Target sequence: MYDAAVTPCVQQLGALVGIIDKAAAHCAANKIEESALLQDRLYPDMFCLARQIRQSADFGMNTGARLAGVTPPATPAVDDTSFAAAKARVETALGFAKSLTRAQVDGAEGKTIAWTAGGNERKLKGNDYVQQFALPNFYFFVTTTYDILRHRGVPIGKRDFLGPINWL

Starting binder sequence: RDYTYAELLAMSDEELDAALEAYYAKAGHAKRYEEYASAKGSEDDEFLDGQPNTSKEEKRAIIVQFQEVLHEHFGPEYLQ

Co-folded model of the target and the binder:
């Protein structure tokens, strides 16, 4: 379970830190107010970039935390107004995801994972939780984050999104 | 008929909600607005890709973004 659920979150949160660095550098080089990007949306009814990053960090922590039965660190319940704050949020999430051990997560495949979010109580078997809910949500938000930045001309590409790959 | 920034600033929270609903409908997303409104008070609902409950400041920003998108995609005729 660890390699299927935690490893991809660690990799993608690490890649997201690099993407945020490039977004901040782009703003500095072009005299763009960071709030202009952080408040930007793919479409008006979607979450802004700052919220997409919050959701990425939250799902990056919760995917493994719920399998392990542990509480992730609290992070500010606000949309960040700077890339420095957004980066710190993602680094907190990355540090937490890295702190999870194989022993905490392995064997959760057949366990009932139960949680409450938005006033809703949810239960899934560990494998279904990961494959149907947690990772699809996580990838939705990291991809939307990339797409808003790419759409606005931040010089990022697929290598930045994928992060380092353990080629043989 | 787009609101000016001064008009948006003078609107109550209820008036901003009504304006938001109208812009969602103009964009063809009236059902999406209903879904977001029914999730009211559920900011951390993990099925949402937008949020129904926002500050007045954010509601004004979303309205302005709708105005821009509708002008860019449909031109002046959408103002009818």
């Amino acid at each position: 379970m660890y390699d299927a659920a935690v490893t991809p979150c660690v990799q993608q949160l690490g890649a997201l830190v690099g993407i945020i660095d490039k977004a901040a550098a782009h703003c500095a080089a072009n005299k763009i107010e960071e709030s202009a990007l952080l408040q930007d949306r793919l479409y008006p009814d979607m979450f802004c970039l700052a919220r997409q990053i919050r959701q990425s960090a939250d799902f990056g922590m919760n995917t493994g935390a719920r399998l392990a039965g542990v509480t992730p660190p609290a992070t500010p319940a606000v949309d960040d107004t700077s890339f420095a704050a957004a980066k710190a949020r993602v680094e907190t999430a990355l540090g937490f995801a890295k702190s999870l051990t194989r022993a905490q997560v392995d064997g959760a495949e057949g366990k009932t994972i139960a949680w409450t979010a938005g006033g809703n109580e949810r239960k899934l078997k560990g494998n279904d939780y990961v494959q149907q809910f947690a990772l699809p949500n996580f990838y939705f938000f990291v991809t939307t984050t990339y797409d808003i930045l790419r759409h606005r001309g931040v010089p990022i590409g697929k290598r930045d999104f994928l992060g380092p790959i353990n080629w043989l | 008929r787009d609101y000016t920034y001064a008009e948006l600033l003078a609107m109550s929270d209820e008036e901003l909600d009504a304006a938001l609903e109208a812009y969602y409908a103009k964009a063809g997303h009236a059902k999406r607005y209903e879904e977001y409104a029914s999730a009211k008070g559920s900011e951390d609902d993990e099925f949402l890709d937008g949020q129904p409950n926002t500050s007045k400041e954010e509601k004004r920003a979303i309205i302005v973004q709708f105005q821009e998108v509708l002008h860019e995609h449909f031109g002046p005729e959408y103002l009818q």

The target is a DUF1993 domain-containing protein from Pseudomonadota, possibly one domain of a longer chain, and the binder is an 80-residue minibinder. The site has two neighbouring parts. One is a target loop carrying Gln39, Arg41, Tyr43, Pro44, Asp45 and Phe47, faced mainly by the binder's helices. The other is formed by the target's helical residues Phe59, Arg66 and Phe133 and strand residues Trp115, Ala117 and Arg122, and it receives a binder loop.

All structures and binding effects described here are computed, and none has been measured. Each variant is compared with the template, meaning the best design so far, which is initially the starting binder.

The first variant combines Glu46→Asp and Glu58→Lys, and is expected to be a much weaker binder. In the template, the binder's loop residue Glu46 forms salt bridges with target Arg66 and Arg122, hydrogen-bonds to Trp115, and lies against Phe59, Ala117 and Phe133. Binder Glu58, in helix 4, pairs with target Arg41, though it also sits near the target's acidic Asp79. The variant cannot be placed reliably on the target. Aspartate may be too short and lysine may be repelled by Arg41, but the two effects cannot be separated.

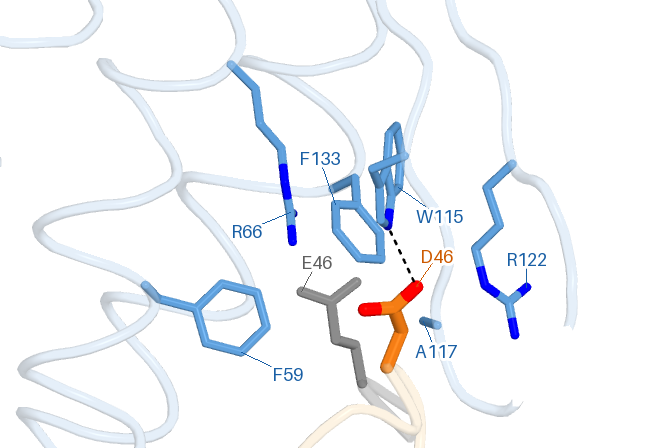
Glu46→Asp, with the old side chain in gray, the new one in orange, and target Phe59, Arg66, Trp115, Ala117, Arg122 and Phe133 in blue. In every panel, a dashed line is a polar contact in that particular model; the discussion ignores those that don't recur across predictions.

Pairing Asp44→Leu with Glu46→Asp is predicted to diminish binding sharply. The binder's loop residue Asp44 originally rests on target Ala117, a plausible partner for leucine, yet no dependable complex emerges. Suspicion falls on the substitution shared with the previous variant, since aspartate keeps the charge but has one methylene less reach.

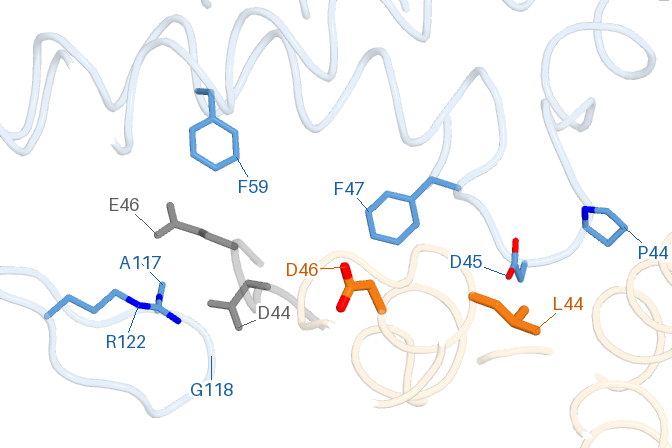
Asp44→Leu and Glu46→Asp, overlaid on the template's pose, with target residues including Phe59, Ala117, Gly118 and Arg122.

With Tyr36→Phe and Phe66→Trp, predicted binding is essentially unchanged. Binder position 36, in helix 3, still contacts target Asp45, and position 66, in helix 4, still covers target Tyr43 and Pro44. Binder Arg32 and Glu43 each gain a hydrogen bond, while His29 loses its bond to target Tyr43. These aromatic swaps seem tolerated together, but the template stays.

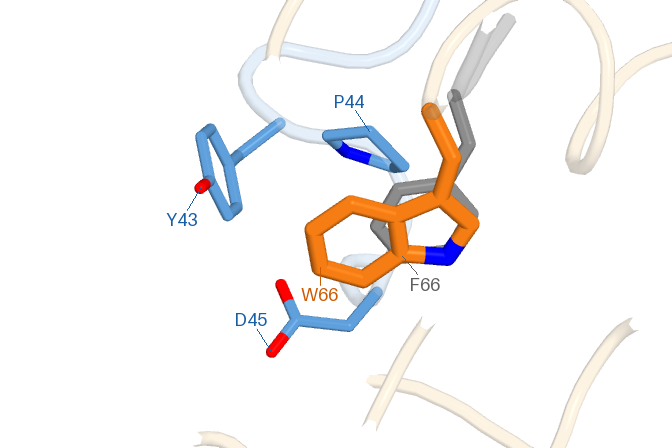
Phe66→Trp beside target Tyr43, Pro44 and Asp45.

Glu46→Thr alone is expected to give a far weaker binder, and its position on the target becomes uncertain. This isolates the importance of the binder's glutamate. Short, uncharged threonine cannot form the arginine salt bridges and presumably cannot span the aromatic surface leading to them.

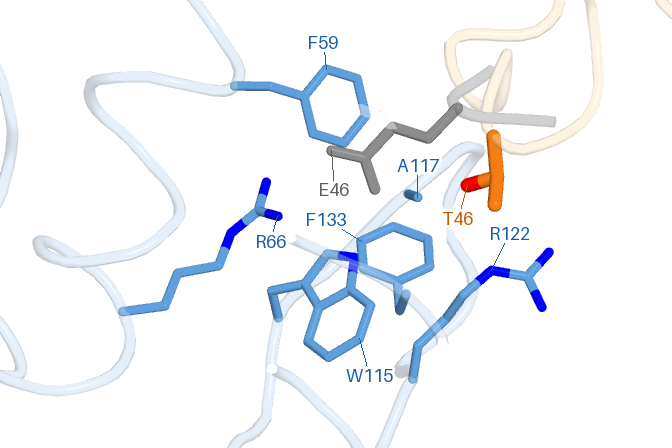
Glu46→Thr with target Phe59, Arg66, Trp115, Ala117, Arg122 and Phe133.

His29→Leu is predicted to boost binding. In helix 3 of the binder, histidine both touches and hydrogen-bonds to target Tyr43. Leucine gives up that bond but fits against both Tyr43 and Asp45 of the target, while binder Phe66 loses its contact with Tyr43. A snug nonpolar fit apparently matters more here than the hydrogen bond. Leu29 joins the template.

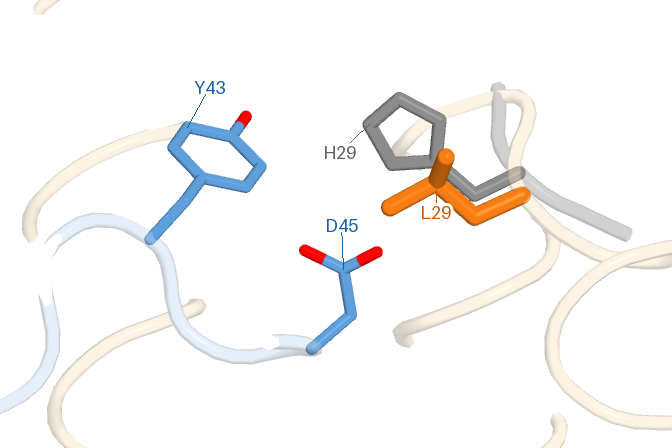
His29→Leu next to target Tyr43 and Asp45.

A variant with Leu29→Ala and Asp44→Thr is expected to be a weaker binder. Alanine loses target Tyr43 and only grazes target Asp45. In the binder loop, Thr44 trades the contact with target Ala117 for a backbone hydrogen bond to Gly118. The lost bulk at 29 is a reasonable explanation, although the threonine may contribute.

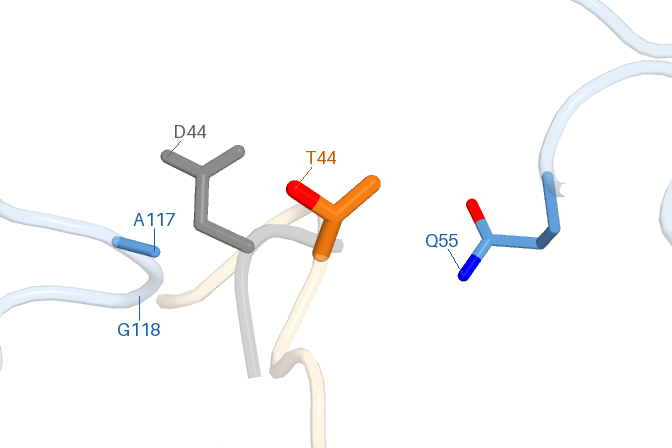
Asp44→Thr near target Gln55, Ala117 and Gly118.

Glu46→Lys together with Leu48→Tyr is predicted to diminish binding severely. Lysine retains none of the glutamate's contacts and merely brushes target Asn137, as might be expected of a positive charge brought toward two arginines. The binder's loop position 48 is peripheral: leucine skims target Phe47 and Phe141, and tyrosine skims only Phe47. Binder Tyr36 also comes away from target Asp45. The charge reversal is the likelier cause.

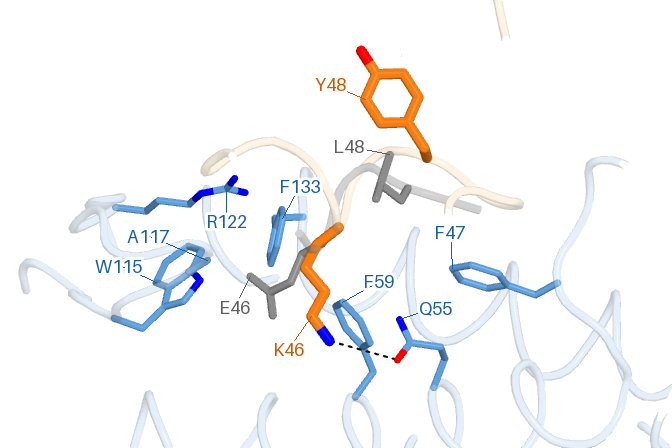
Glu46→Lys and Leu48→Tyr with target residues including Phe47, Phe59, Trp115, Arg122 and Phe133.

Introducing Glu43→Pro and His73→Glu is expected to make a much weaker binder. In the template, the binder's loop residue Glu43 forms a salt bridge with target Arg54, and His73, in helix 4, leans on target Tyr43. The variant has no trustworthy bound arrangement. Proline removes the charge and restricts the loop backbone, while glutamate brings a charge up to an aromatic ring, and either could be responsible.

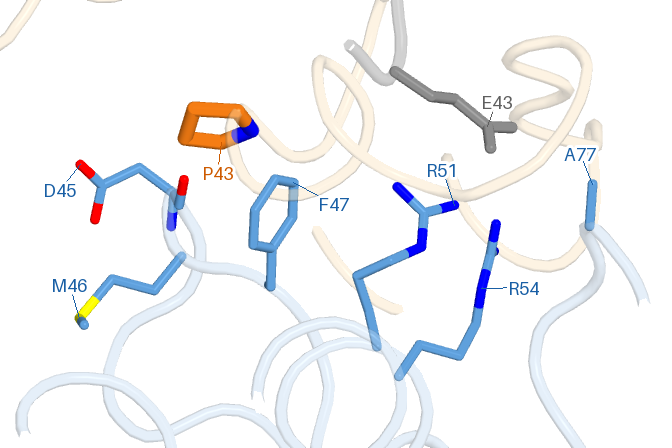
Glu43→Pro, overlaid on the template's pose, with target residues including Phe47, Arg51 and Arg54.

Ala61→Gln plus His73→Gln, both in the binder's helix 4, is predicted to boost binding. Ala61 has no consistent partner, whereas glutamine reaches target Gln39 and hydrogen-bonds to it. Gln73 preserves the histidine's contact with target Tyr43 and adds a hydrogen bond. Long, neutral amides seem to suit these polar groups, though neither substitution can be credited separately. Both are carried forward.

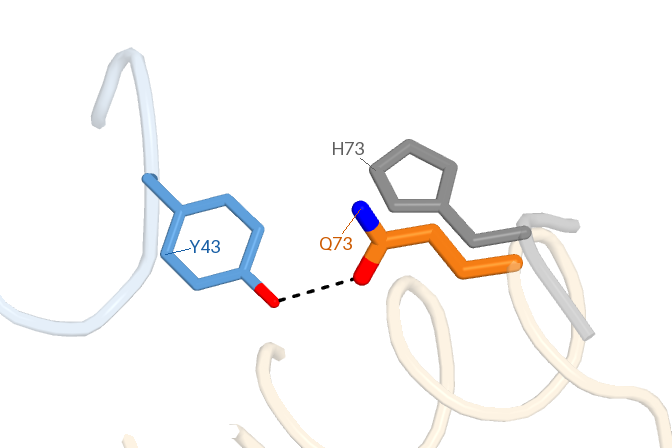
His73→Gln beside target Tyr43.

Predicted binding is greatly diminished by Tyr36→Gly with Asp45→Tyr. Binder Tyr36 in this template lies against target Asp45 and hydrogen-bonds to its backbone, while the binder's own Asp45, in the loop, pairs with target Arg122. The variant removes both side chains and cannot be placed with confidence. Glycine may also loosen helix 3.

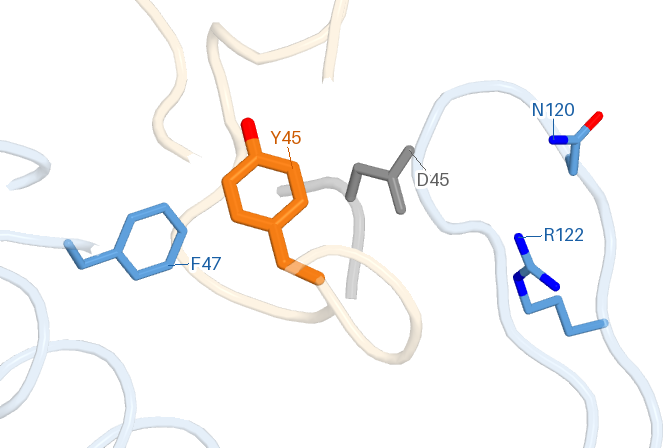
Asp45→Tyr near target Phe47, Asn120 and Arg122.

The combination of Leu29→Phe and Leu48→Gln is expected to be a far weaker binder. Phenylalanine keeps the contact with target Tyr43 but loses target Asp45, and binder Gln73 no longer hydrogen-bonds to Tyr43. Gln48, like leucine, only skims target Phe47 and Phe141. Binder Gln51 and Gln65 gain hydrogen bonds to target Arg51 and the Arg41 backbone, respectively, evidently without compensating. The rigid ring may fit less well than leucine, but its effect is not isolated.

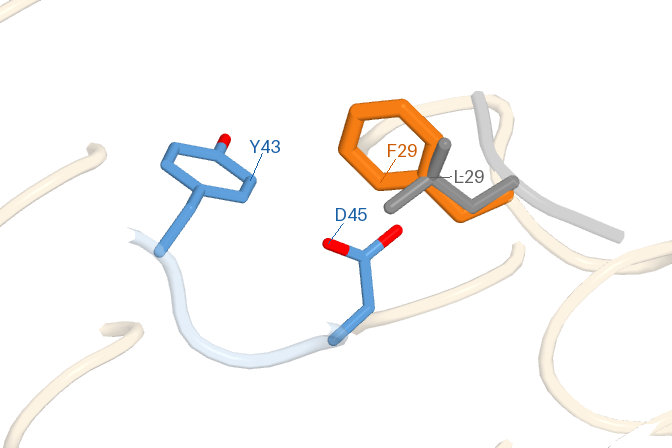
Leu29→Phe against target Tyr43 and Asp45.

On its own, Phe66→Ala is predicted to diminish binding substantially. Alanine still touches target Pro44, but neighbouring binder Gln65 loses that contact, and binder Gln51 gains a backbone hydrogen bond to target Asp45. These small shifts hardly explain so large a drop. Since tryptophan was tolerated, a large ring probably fills space over the proline or supports the binder's own fold.

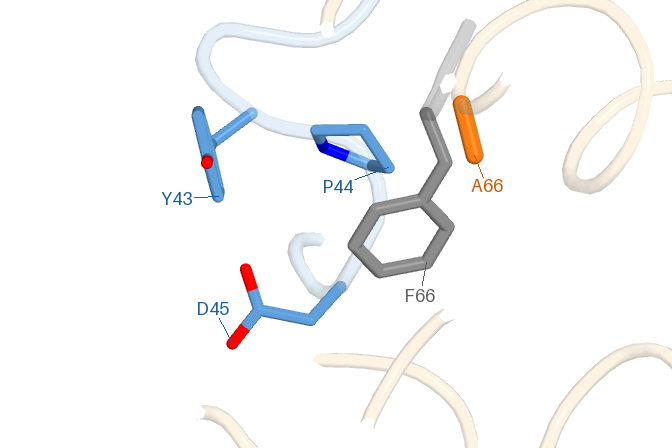
Phe66→Ala with target Tyr43, Pro44 and Asp45.

Glu58→Asp leaves predicted binding about where it was. The shorter side chain loses the salt bridge with target Arg41, but also escapes the like charge of target Asp79, so the effects may cancel. The bridge from binder Glu46 to target Arg122 disappears too, suggesting that it is dispensable. The template keeps Glu58.

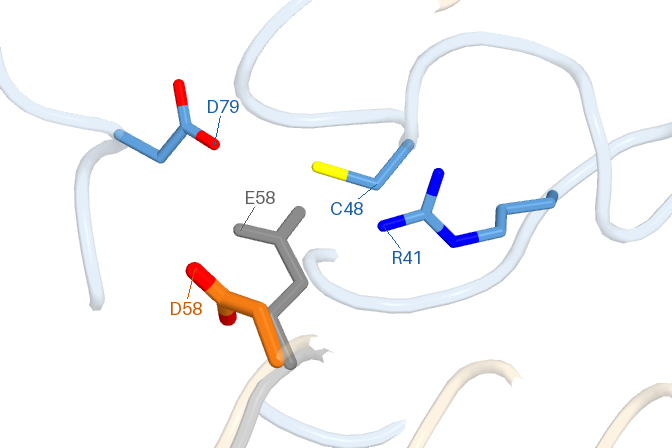
Glu58→Asp near target Arg41, Cys48 and Asp79.

With Phe47→Leu and Leu48→His in its loop, the design is expected to be a stronger binder. Leucine keeps the phenylalanine's contact with target Arg122 but drops Phe133, and His48 stays at the fringe of target Phe47 and Phe141. Binder Asp44 gains a hydrogen bond to target Gln55. Binder Asp45 and Glu46 both lose their salt bridges to target Arg122, which now bonds to the backbone of binder Asp45, and binder Tyr36 eases off target Asp45. The loop may be settling more comfortably, though the contacts give no clear reason for a net gain. Both substitutions enter the template.

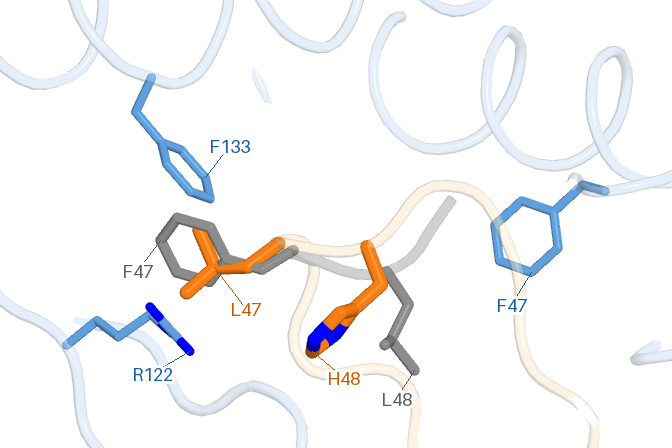
Phe47→Leu and Leu48→His with target Phe47, Arg122 and Phe133.

Tyr36→Asn is predicted to diminish binding. The binder's tyrosine now only grazes target Asp45, and asparagine has no regular partner, although binder Arg32 gains a hydrogen bond to that aspartate's backbone. So little contact is lost that the cause may be internal: an aromatic residue could support helix 3 better than asparagine, which generally favors helices poorly.

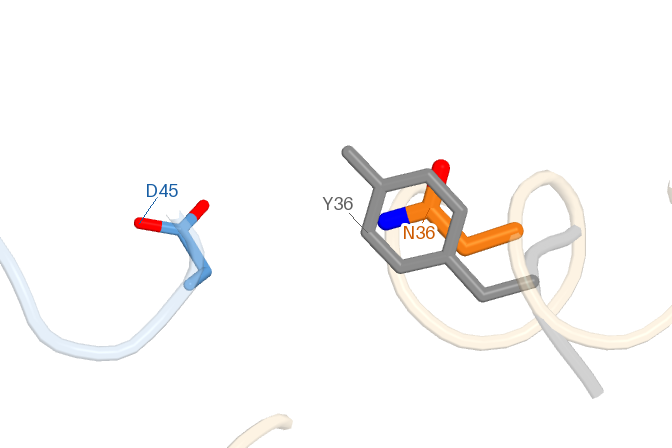
Tyr36→Asn beside target Asp45.

Combining Glu46→Ala and Asp49→Glu gives what is expected to be a much weaker binder. Alanine still touches target Phe59 and Phe133 but loses Ala117, the Arg66 salt bridge and the Trp115 hydrogen bond. In the same binder loop, Glu49 keeps the aspartate's contacts with target Met46 and Phe140 and its backbone bond to Phe47, but brings its charge close to target Asp45. The hydrogen bonds from binder residues 44 and 45 to target Gln55, Gly118 and Arg122 also vanish. Losing Glu46 probably dominates, with repulsion perhaps adding to the cost.

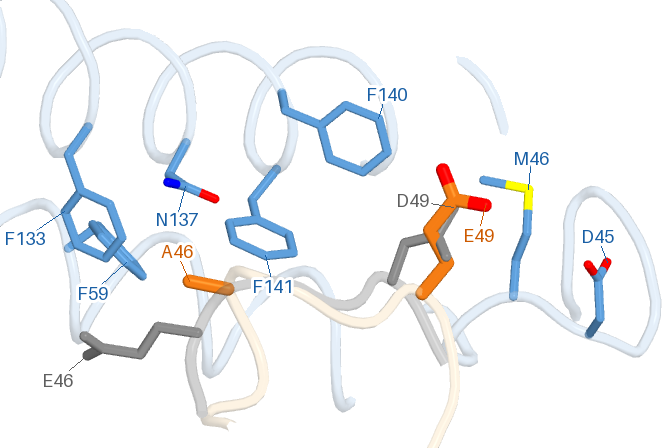
Glu46→Ala and Asp49→Glu with target residues including Asp45, Met46, Phe59, Phe133 and Phe140.

The best design overall carries His29→Leu, Phe47→Leu, Leu48→His, Ala61→Gln and His73→Gln. It is expected to be a much stronger binder than the starting design, and its interface is modelled with confidence.

Its sequence is: RDYTYAELLAMSDEELDAALEAYYAKAGLAKRYEEYASAKGSEDDELHDGQPNTSKEEKRQIIVQFQEVLHEQFGPEYLQ

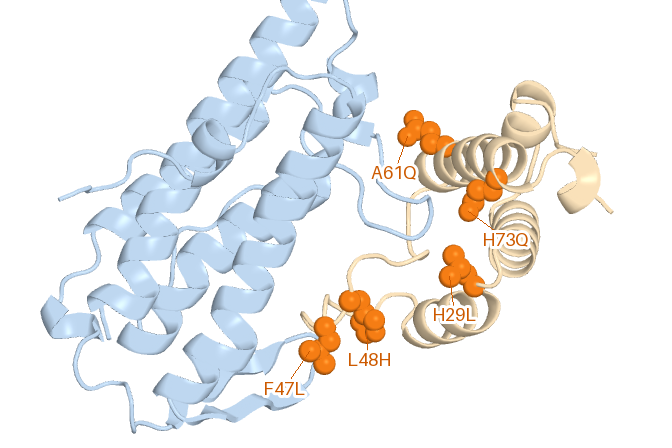
The final complex, with the target in pale blue, the binder in pale orange, and side chains that differ from the start as orange spheres.

For this target, the predictions favor above all a glutamate at binder position 46, long enough to lie across target Phe59 and Phe133 and engage Arg66 and Trp115. Every variant that shortens it or changes its charge is predicted to bind far more weakly. Around it, they favor a loop that hydrogen-bonds to target Gln55, Gly118, Arg122 and Phe47, with Asp49 retained and Leu47 and His48 adopted as a pair.

Against the target's Tyr43, Pro44 and Asp45, the predictions favor leucine at binder position 29 and a large aromatic at 66, backed by Ile62 and Val69. An aromatic is also preferred at 36. Glutamines at 61 and 73 together supply hydrogen bonds to target Gln39 and Tyr43, while position 58 accepts either acidic residue. Besides replacing Glu46, the clearest things to avoid are alanine at 66 and asparagine at 36. Alanine or phenylalanine at 29, proline at 43, tyrosine at 45 and glutamate at 73 are also suspect, though each was tested only alongside another substitution.